# Nanobody substitutions at the surface of a radical SAM protein

The target was a radical SAM protein from Clostridiaceae, or possibly one domain of it: MPCGINNLLIGGYNDSREEIERLCSWIAEIDKNIPLHLSRYYPTYKFNAPATAVESIIRAREIAKKYLNYVYIGNVSNIDNSTYCPRCNNILVERKGYATRVLVDSNKCPDCGETIKIII

The starting binder was a 123-residue nanobody: QVKLEESGGGSVQAGGSLRLSCAASGHIPRIINWGWFRQVPGKEREGVARIRSDDGRTWYADSVRDRFTISQDNAKNTVYLQMNSLKLEDTAIYYCTLQFYEDSSGYSVSKVWGQGTQVTVSS

Modelled complex:
Amino acid sequence: MPCGINNLLIGGYNDSREEIERLCSWIAEIDKNIPLHLSRYYPTYKFNAPATAVESIIRAREIAKKYLNYVYIGNVSNIDNSTYCPRCNNILVERKGYATRVLVDSNKCPDCGETIKIII
Amino acid sequence: QVKLEESGGGSVQAGGSLRLSCAASGHIPRIINWGWFRQVPGKEREGVARIRSDDGRTWYADSVRDRFTISQDNAKNTVYLQMNSLKLEDTAIYYCTLQFYEDSSGYSVSKVWGQGTQVTVSS
């Protein structure tokens, strides 16, 4: 997975649209190509908030993609975490479970020529 | 050799609809995705829509979202683009593209493009 910022989403705590947009706007002012990881919270012995709804995390990713070029979801099984071209949405790296398949052989999208600014 | 052929282009008045088709022929072991691109002569080719073969997830450029619909028919090795509420700025040559695995190993990937079909929108 690309190195970047990790944000643990806890339902009712930091997962509002306004909170996500504020975080993503701040990151985007630095660099839109910084990878953002949105991680699902699960209850632990010491911290007993409900697990974050998967739909809420998916919504957060869609909000974040309006600001940032590379957004991933952590701690959710069976989620699509492939890397897509930010300009034309061509799949660049397929990620299924633990398997990773790099579908490009350069730092440019083969469909549109967009420079891929992350390490893949 | 895998070949793509677009059809369904033509002239239509603004506000009208067209449906593009793109059929693949040849040996295609496993499709990864289909895409539609468009190009106005003298400008860069731009992405319009994509569909993932395995789960049917779609993507659309903002300029066509809610007006265009991409769909696939895996039994016919065919992708479609339904274009509704057409605008003057949709006038372009439309190309389909197909990305697929070349063999059963799943590690060798190939991409092909069609020759294009003209869409002309008039007022």
């Amino acid at each position: 997975m690309p190195c970047g910022i990790n944000n643990l989403l806890i339902g009712g705590y930091n997962d509002s649209r306004e909170e996500i947009e504020r975080l993503c706007s701040w990151i985007a002012e630095i660099d839109k190509n910084i990878p953002l990881h949105l991680s699902r919270y699960y209850p632990t012995y010491k911290f007993n908030a409900p697990a974050t709804a998967v739909e809420s995390i998916i919504r957060a990713r869609e909000i974040a993609k309006k600001y940032l070029n590379y957004v991933y979801i952590g701690n959710v099984s069976n989620i699509d975490n492939s890397t897509y071209c930010p300009r034309c949405n061509n799949i660049l790296v397929e990620r299924k479970g633990y398997a990773t398949r790099v579908l490009v052989d350069s730092n440019k999208c083969p469909d549109c020529g967009e420079t891929i600014k992350i390490i893949i | 050799q895998v070949k793509l052929e677009e059809s369904g282009g033509g002239s239509v008045q603004a506000g009208g609809s067209l449906r593009l088709s793109c059929a693949a022929s040849g040996h295609i072991p496993r499709i990864i995705n289909w895409g539609w691109f468009r190009q106005v002569p003298g400008k860069e080719r731009e992405g319009v829509a994509r569909i993932r073969s395995d789960d049917g997830r779609t993507w659309y450029a903002d300029s066509v979202r809610d007006r265009f619909t991409i769909s696939q028919d895996n039994a016919k090795n065919t992708v479609y683009l339904q274009m509704n509420s057409l605008k003057l700025e949709d006038t372009a040559i439309y190309y389909c593209t197909l990305q697929f695995y070349e063999d059963s190993s799943g590690y060798s990937v190939s991409k092909v493009w069609g020759q294009g079909t003209q869409v002309t929108v008039s007022s």

Residues are numbered sequentially along each chain, not by an antibody scheme. The site centred on the target loop from Cys88 to Ile91. Around it lay the target's acidic Asp80, Glu94 and Asp111, basic Lys96 and Arg101, and hydrophobic Leu103. All structures and binding outcomes described here were computed rather than measured. Each step was made on, and compared with, the best design so far, called the incumbent.

## The CDR3 edge and the CDR2 face

The first step put proline in place of binder Tyr101, which hydrogen-bonded to target Glu94 and Arg101. Predicted affinity decreased, and no reliable pose emerged. Proline lacks the hydroxyl and restricts the backbone, and either could have mattered.

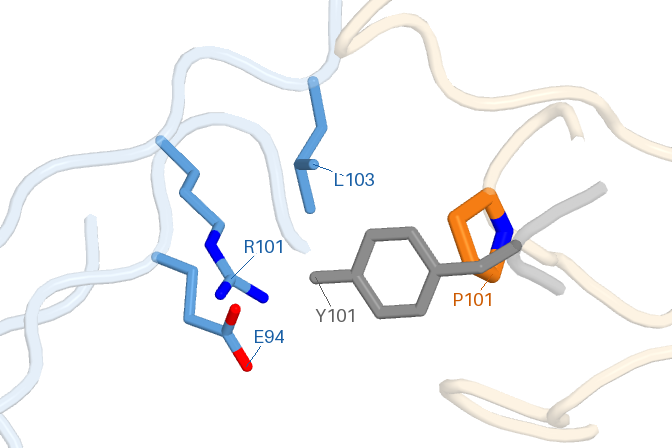
Proline (orange) in place of Tyr101 (gray), overlaid on the earlier pose, with target Glu94, Arg101 and Leu103 in blue. Each close-up shows one of several predicted models, with close polar atoms joined by dashes; the text goes by what most predictions agree on, which may be fewer bonds.

Leucine was tried in place of binder Lys111, which formed a salt bridge with target Asp111. The variant was less likely to bind, by the model, and its placement was uncertain. Removing a positive charge near Asp111 without replacement was a plausible cause.

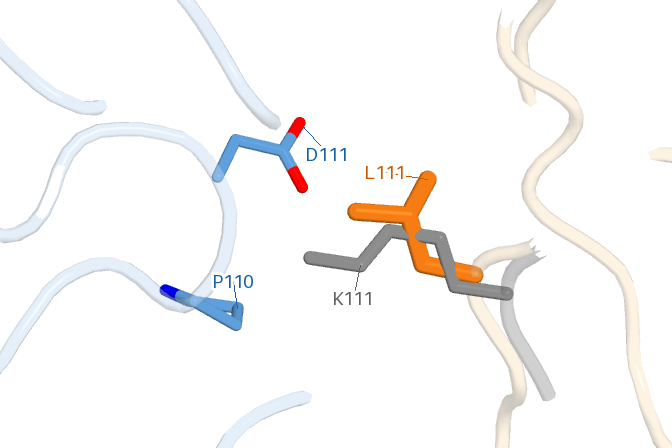
Leucine in place of Lys111, overlaid on the earlier pose beside target Pro110 and Asp111.

The next step put phenylalanine in place of Arg50, leucine in place of Arg57 and tyrosine in place of Gln99. Binder Arg50 had engaged the target's Cys88 backbone and Asp111, Arg57 had paired with target Asp80, and Gln99 had only grazed the site. The predicted effect was negative, with no dependable pose. Losing both arginines may have been costly, although no substitution was isolated.

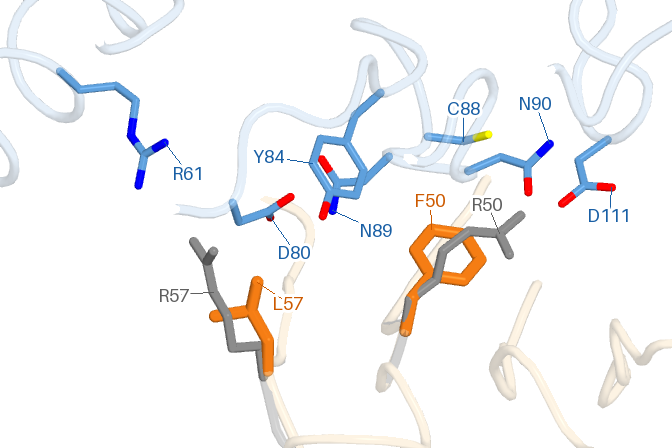
Phenylalanine in place of Arg50 and leucine in place of Arg57, overlaid on the earlier pose near target Asp80, Cys88 and Asp111.

Asparagine was introduced in place of binder Asp55, which had no persistent target contact. Predicted affinity increased, and the variant became the incumbent. Asn55 hydrogen-bonded to target Asp80, while binder Arg30 gained a salt bridge with target Glu94 and binder Ile32 settled against target Ile91. The neutral amide probably suited Asp80 because it could donate a hydrogen bond where a carboxylate would be repelled.

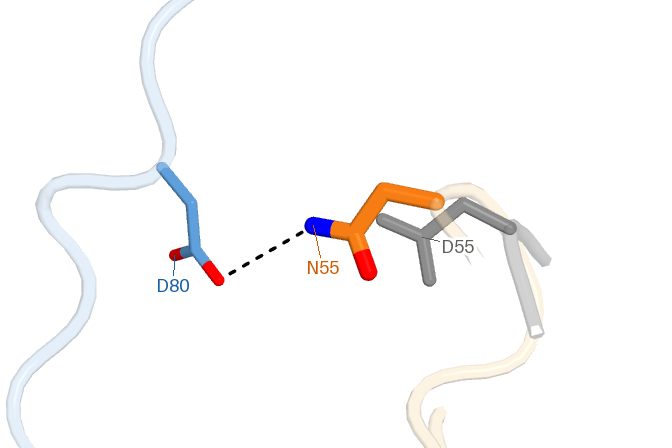
Asparagine in place of Asp55, beside target Asp80.

## Around target Glu94, Leu103 and Asp111

Lysine was tested in place of binder Tyr101, which hydrogen-bonded to target Glu94 and lay against it and target Arg101. The predicted effect was negative. Lys101 formed a salt bridge with Glu94, but packing on target Cys88 and Tyr84 was lost elsewhere. The target's nearby Lys96 and Arg101 may have offset the benefit of a positive charge.

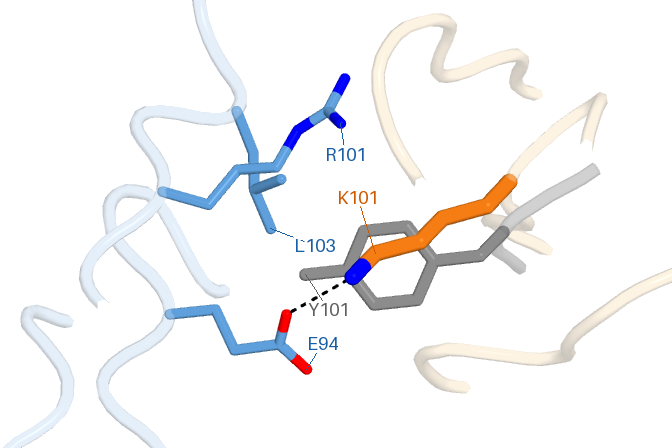
Lysine in place of Tyr101, with target Glu94, Arg101 and Leu103.

Histidine in place of Tyr107 was combined with threonine in place of Val109, binder residues that had brushed target Arg101 and Leu103, respectively. By the model this design was more likely to bind, and both substitutions were carried forward. His107 made no stable contact and Thr109 remained marginal, so the contacts did not explain the gain.

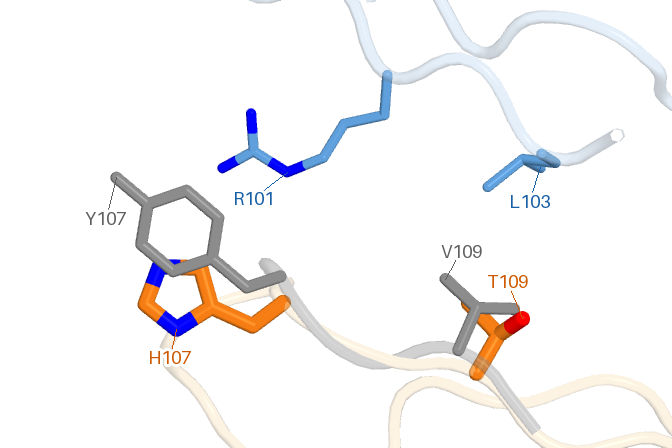
Threonine in place of Val109 and histidine in place of Tyr107, near target Arg101 and Leu103.

Tyrosine in place of Gln99 was then paired with isoleucine in place of Lys111. Binder Gln99 scarcely reached the target, whereas Lys111 bonded to target Asn90 and Asp111. Predicted affinity decreased sharply, and the binder could not be placed with confidence. A partner for Asp111 had again been removed, and the bulky tyrosine may have added to the cost.

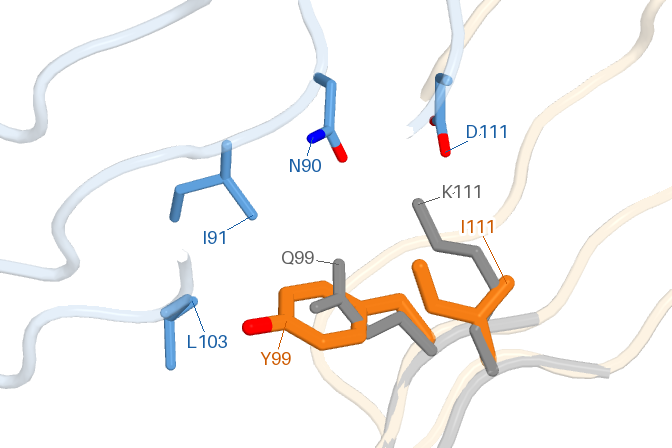
Tyrosine in place of Gln99 and isoleucine in place of Lys111, overlaid on the earlier pose by target Asn90, Ile91, Leu103 and Asp111.

Another step put leucine in place of Ile32, threonine in place of Asn33 and lysine in place of Gln99. Binder Ile32 had rested on target Ile91, which the other two only skimmed. The predicted effect was positive, and all three entered the incumbent. Leu32 kept the Ile91 contact, Lys99 hydrogen-bonded to target Asn90, and binder Arg52 and Arg57 gained interactions with target Asp80. An added lysine plausibly suited this acidic neighbourhood, but the gain belonged to the group.

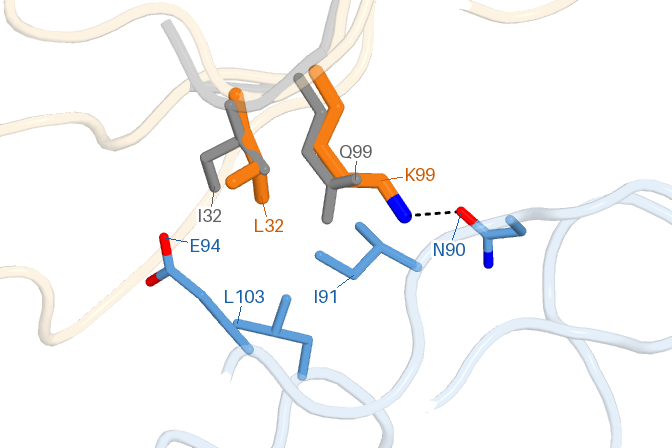
Leucine in place of Ile32 and lysine in place of Gln99, with target Asn90, Ile91, Glu94 and Leu103.

Next came tyrosine in place of Pro29, valine in place of Thr109 and serine in place of Lys111. In the binder, Pro29 had no lasting contact, Thr109 grazed target Leu103, and Lys111 paired with target Asp111. Predicted affinity increased, making this the incumbent. The restored Val109 packed against Leu103, and binder Thr33, Phe37 and Arg50 gained contacts with the central loop, while Tyr29 and Ser111 held no steady contact. Binder Lys99 formed a salt bridge with Asp111 in this design, which may explain why Lys111 had become dispensable.

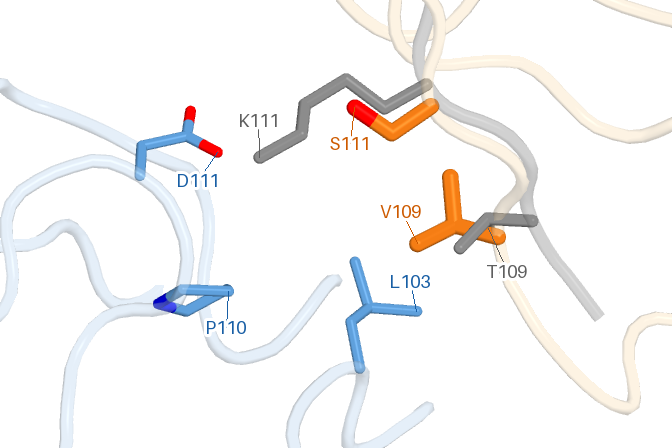
Serine in place of Lys111 and valine in place of Thr109, with target Leu103, Pro110 and Asp111.

## The central loop and its charged flanks

Lysine was tried in place of binder Arg30, which paired with target Glu94 close to the target's Lys96 and Arg101. Predicted affinity was essentially unchanged, and the incumbent stayed. Lys30 lost the salt bridge, suggesting that this pairing contributed little amid like charges.

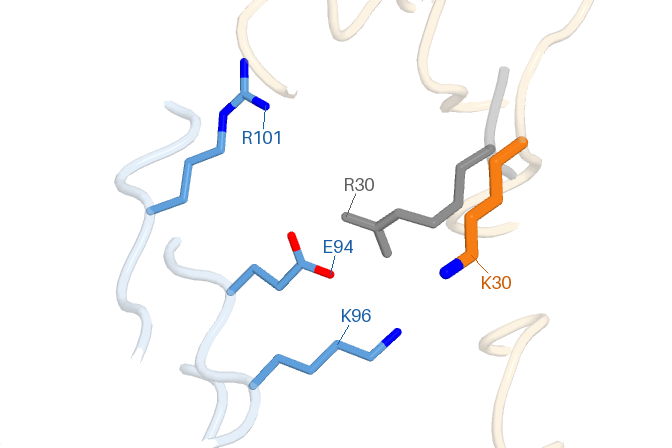
Lysine in place of Arg30, near target Glu94, Lys96 and Arg101.

Glycine in place of Leu32 accompanied lysine in place of Arg50. Binder Leu32 had covered target Ile91 and Glu94, while Arg50 had bonded to the backbone of target Cys88 and Asn89 and paired with Asp111. The predicted effect was strongly negative, with no trustworthy pose. Lysine kept the charge but probably could not reproduce arginine's spread of hydrogen bonds, and glycine removed a packing side chain; either could have been responsible.

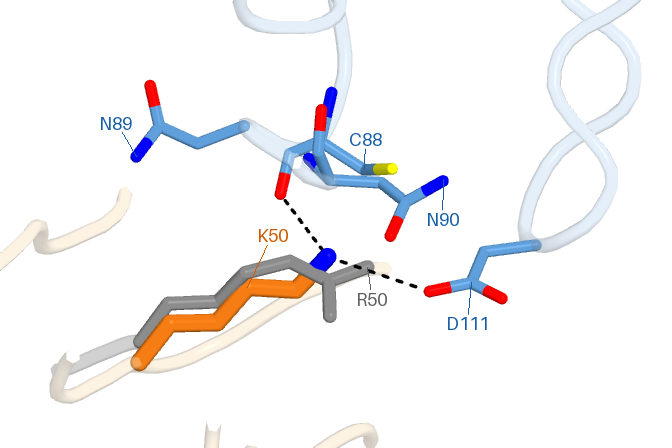
Lysine in place of Arg50, with target Cys88, Asn89, Asn90 and Asp111.

Tyrosine in place of Arg30 and threonine in place of Arg50 altered the binder's partners for target Glu94 and the central loop, respectively. The model rated the variant far less likely to bind and left its pose unresolved. Since the Arg30 salt bridge had seemed expendable, losing Arg50 was the likelier cause, though tyrosine's bulk could have contributed.

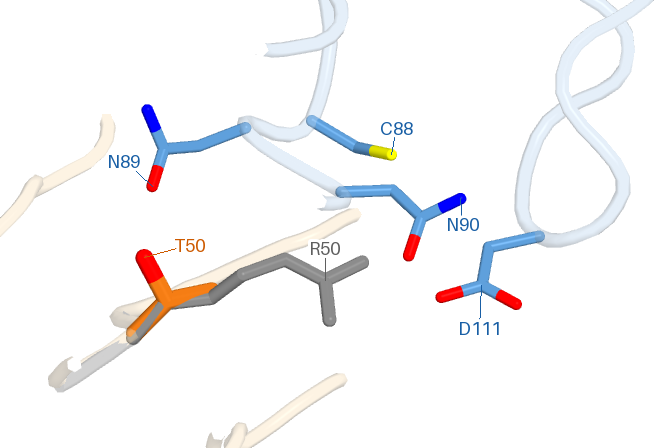
Threonine in place of Arg50, overlaid on the earlier pose by target Cys88, Asn89, Asn90 and Asp111.

A further step put aspartate in place of Arg30, glutamine in place of Asp54 and tyrosine in place of Arg57. These binder residues had formed salt bridges with the target: Arg30 with Glu94, Asp54 with Lys96, and Arg57 with Glu62 and Asp80. Predicted affinity decreased. Asp30 made no stable contact, Gln54 lay against Lys96 and Tyr57 hardly reached Glu62. Binder Arg52 also lost its bonds to target Asp80, Ser82 and Tyr84, suggesting a wider disturbance of the CDR2 polar network.

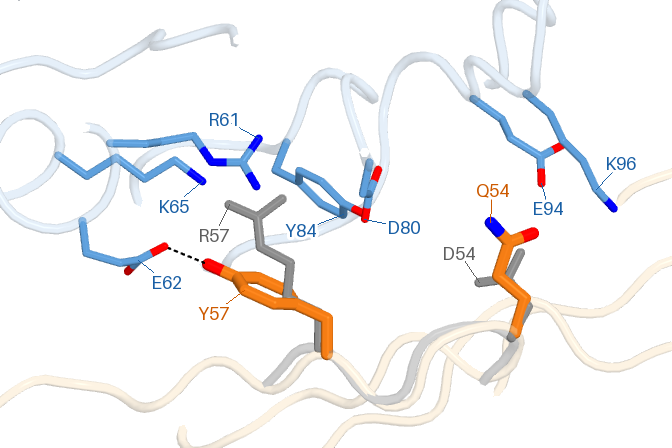
Tyrosine in place of Arg57 and glutamine in place of Asp54, near target Glu62, Asp80, Glu94 and Lys96.

Isoleucine in place of Leu32 was tested with aspartate in place of Arg50 and asparagine in place of Arg57. The old binder residues had engaged target Ile91 and Glu94, the central loop and Asp111, and Glu62 and Asp80, respectively. There was a large decrease in predicted affinity, and no convincing pose. Removing two arginines and adding a carboxylate near Asp111 probably opposed the local charge of the site.

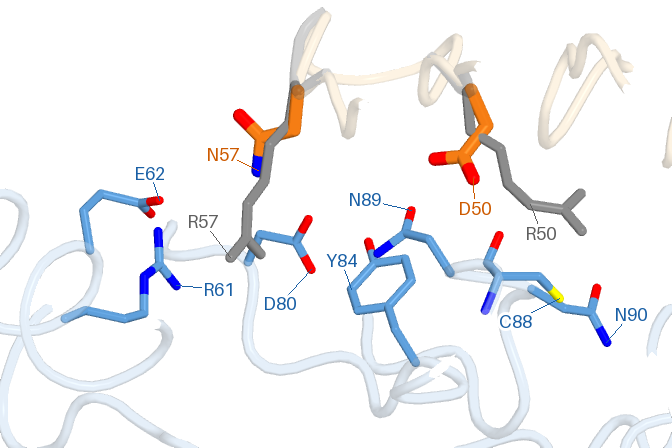
Aspartate in place of Arg50 and asparagine in place of Arg57, overlaid on the earlier pose near target Glu62, Asp80, Cys88 and Asn89.

## CDR3 between the target strands and loop

Aspartate was put in place of binder Tyr101, which contacted target Glu94 and Arg101. The predicted effect was neutral, so tyrosine was kept. Asp101 formed a salt bridge with target Arg101, perhaps balancing the packing that binder Leu32 and Arg52 lost on target Ile91.

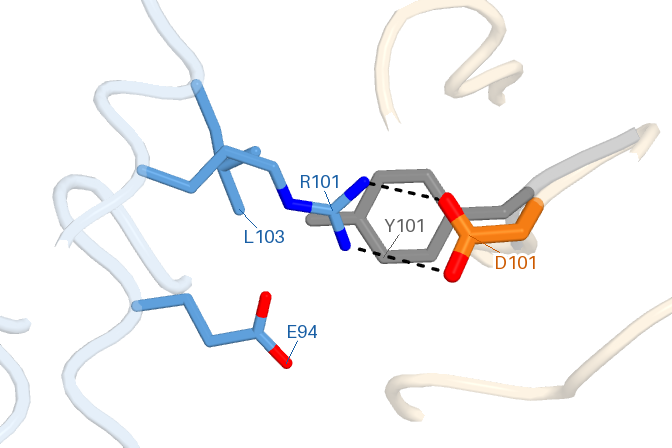
Aspartate in place of Tyr101, with target Glu94, Arg101 and Leu103.

Threonine in place of Arg50 was combined with arginine in place of Tyr101 and proline in place of Val109. On the target, the old residues had touched the central loop and Asp111, Glu94 and Arg101, and Leu103, respectively. This variant was less likely to bind, by the model. Thr50 hydrogen-bonded to target Asn89 but lacked arginine's other contacts, and Pro109 still met Leu103. The new binder arginine paired with Glu94 but sat near target Lys96 and Arg101. Shorter reach at position 50 and repulsion at 101 were plausible causes.

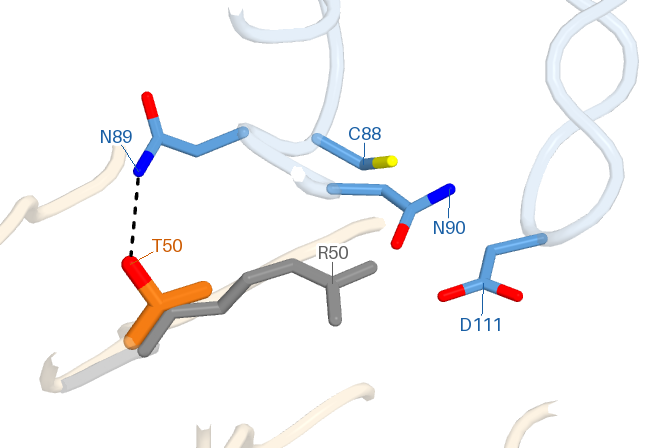
Threonine in place of Arg50, with target Cys88, Asn89, Asn90 and Asp111.

Glutamine was returned in place of binder Lys99, which lay against target Asn90 and paired with target Asp111. Predicted affinity decreased. Gln99 hydrogen-bonded to Asn90 but could not form the salt bridge, and binder Arg50 lost its bond to the backbone of target Asn89. This isolated substitution supported a role for positive charge at position 99, at least with Lys111 absent.

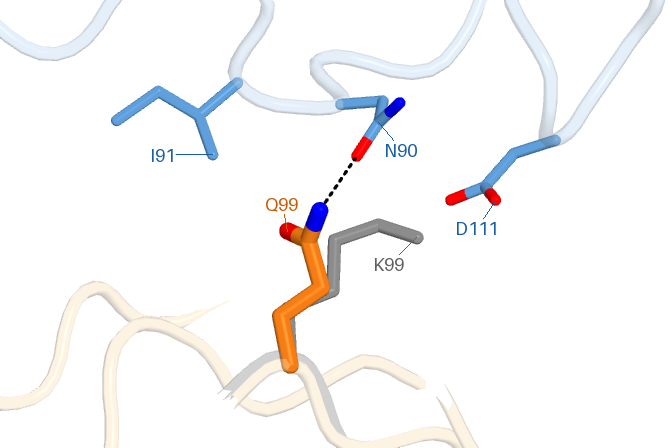
Glutamine in place of Lys99, with target Asn90, Ile91 and Asp111.

## The interface as a whole

The best design was the incumbent from the ninth step: QVKLEESGGGSVQAGGSLRLSCAASGHIYRILTWGWFRQVPGKEREGVARIRSDNGRTWYADSVRDRFTISQDNAKNTVYLQMNSLKLEDTAIYYCTLKFYEDSSGHSVSSVWGQGTQVTVSS

It differed from the start by Tyr29, Leu32, Thr33, Asn55, Lys99, His107 and Ser111. By the model it was far more likely to bind than the starting nanobody, and its interface was predicted with confidence.

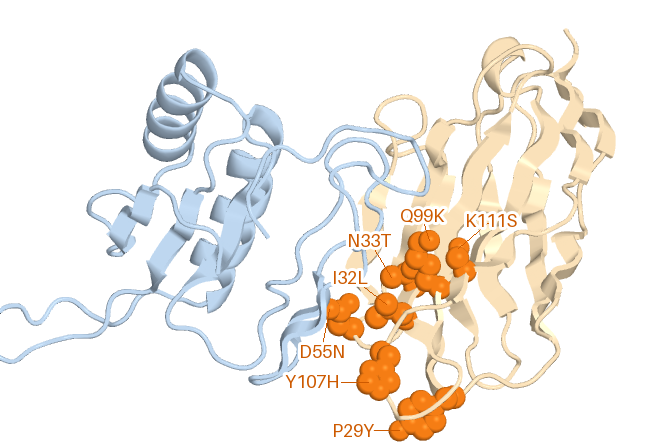
The final complex, with the target pale blue, the binder pale orange and side chains that differ from the start as orange spheres.

The predictions favored a binder that held the central loop and supplied partners for the acids around it. Arginine at binder position 50 reached both the loop backbone and target Asp111; every variant lacking it fared worse, although each carried other substitutions. Asp111 also appeared to need a lysine, supplied from binder position 99 or 111. Around target Asp80, the favored binder residues were arginines at 52 and 57 and a neutral hydrogen-bond donor at 55. Packing came from binder Leu32 and Thr33 on target Ile91, Val109 on target Leu103, and the aromatic Phe37 and Trp59 on target Cys88. Binder position 101 accepted tyrosine or aspartate. The predictions argued against proline or positive charge there, against aspartate at 55, and against removing the CDR2 arginines or leaving target Asp111 without a lysine partner.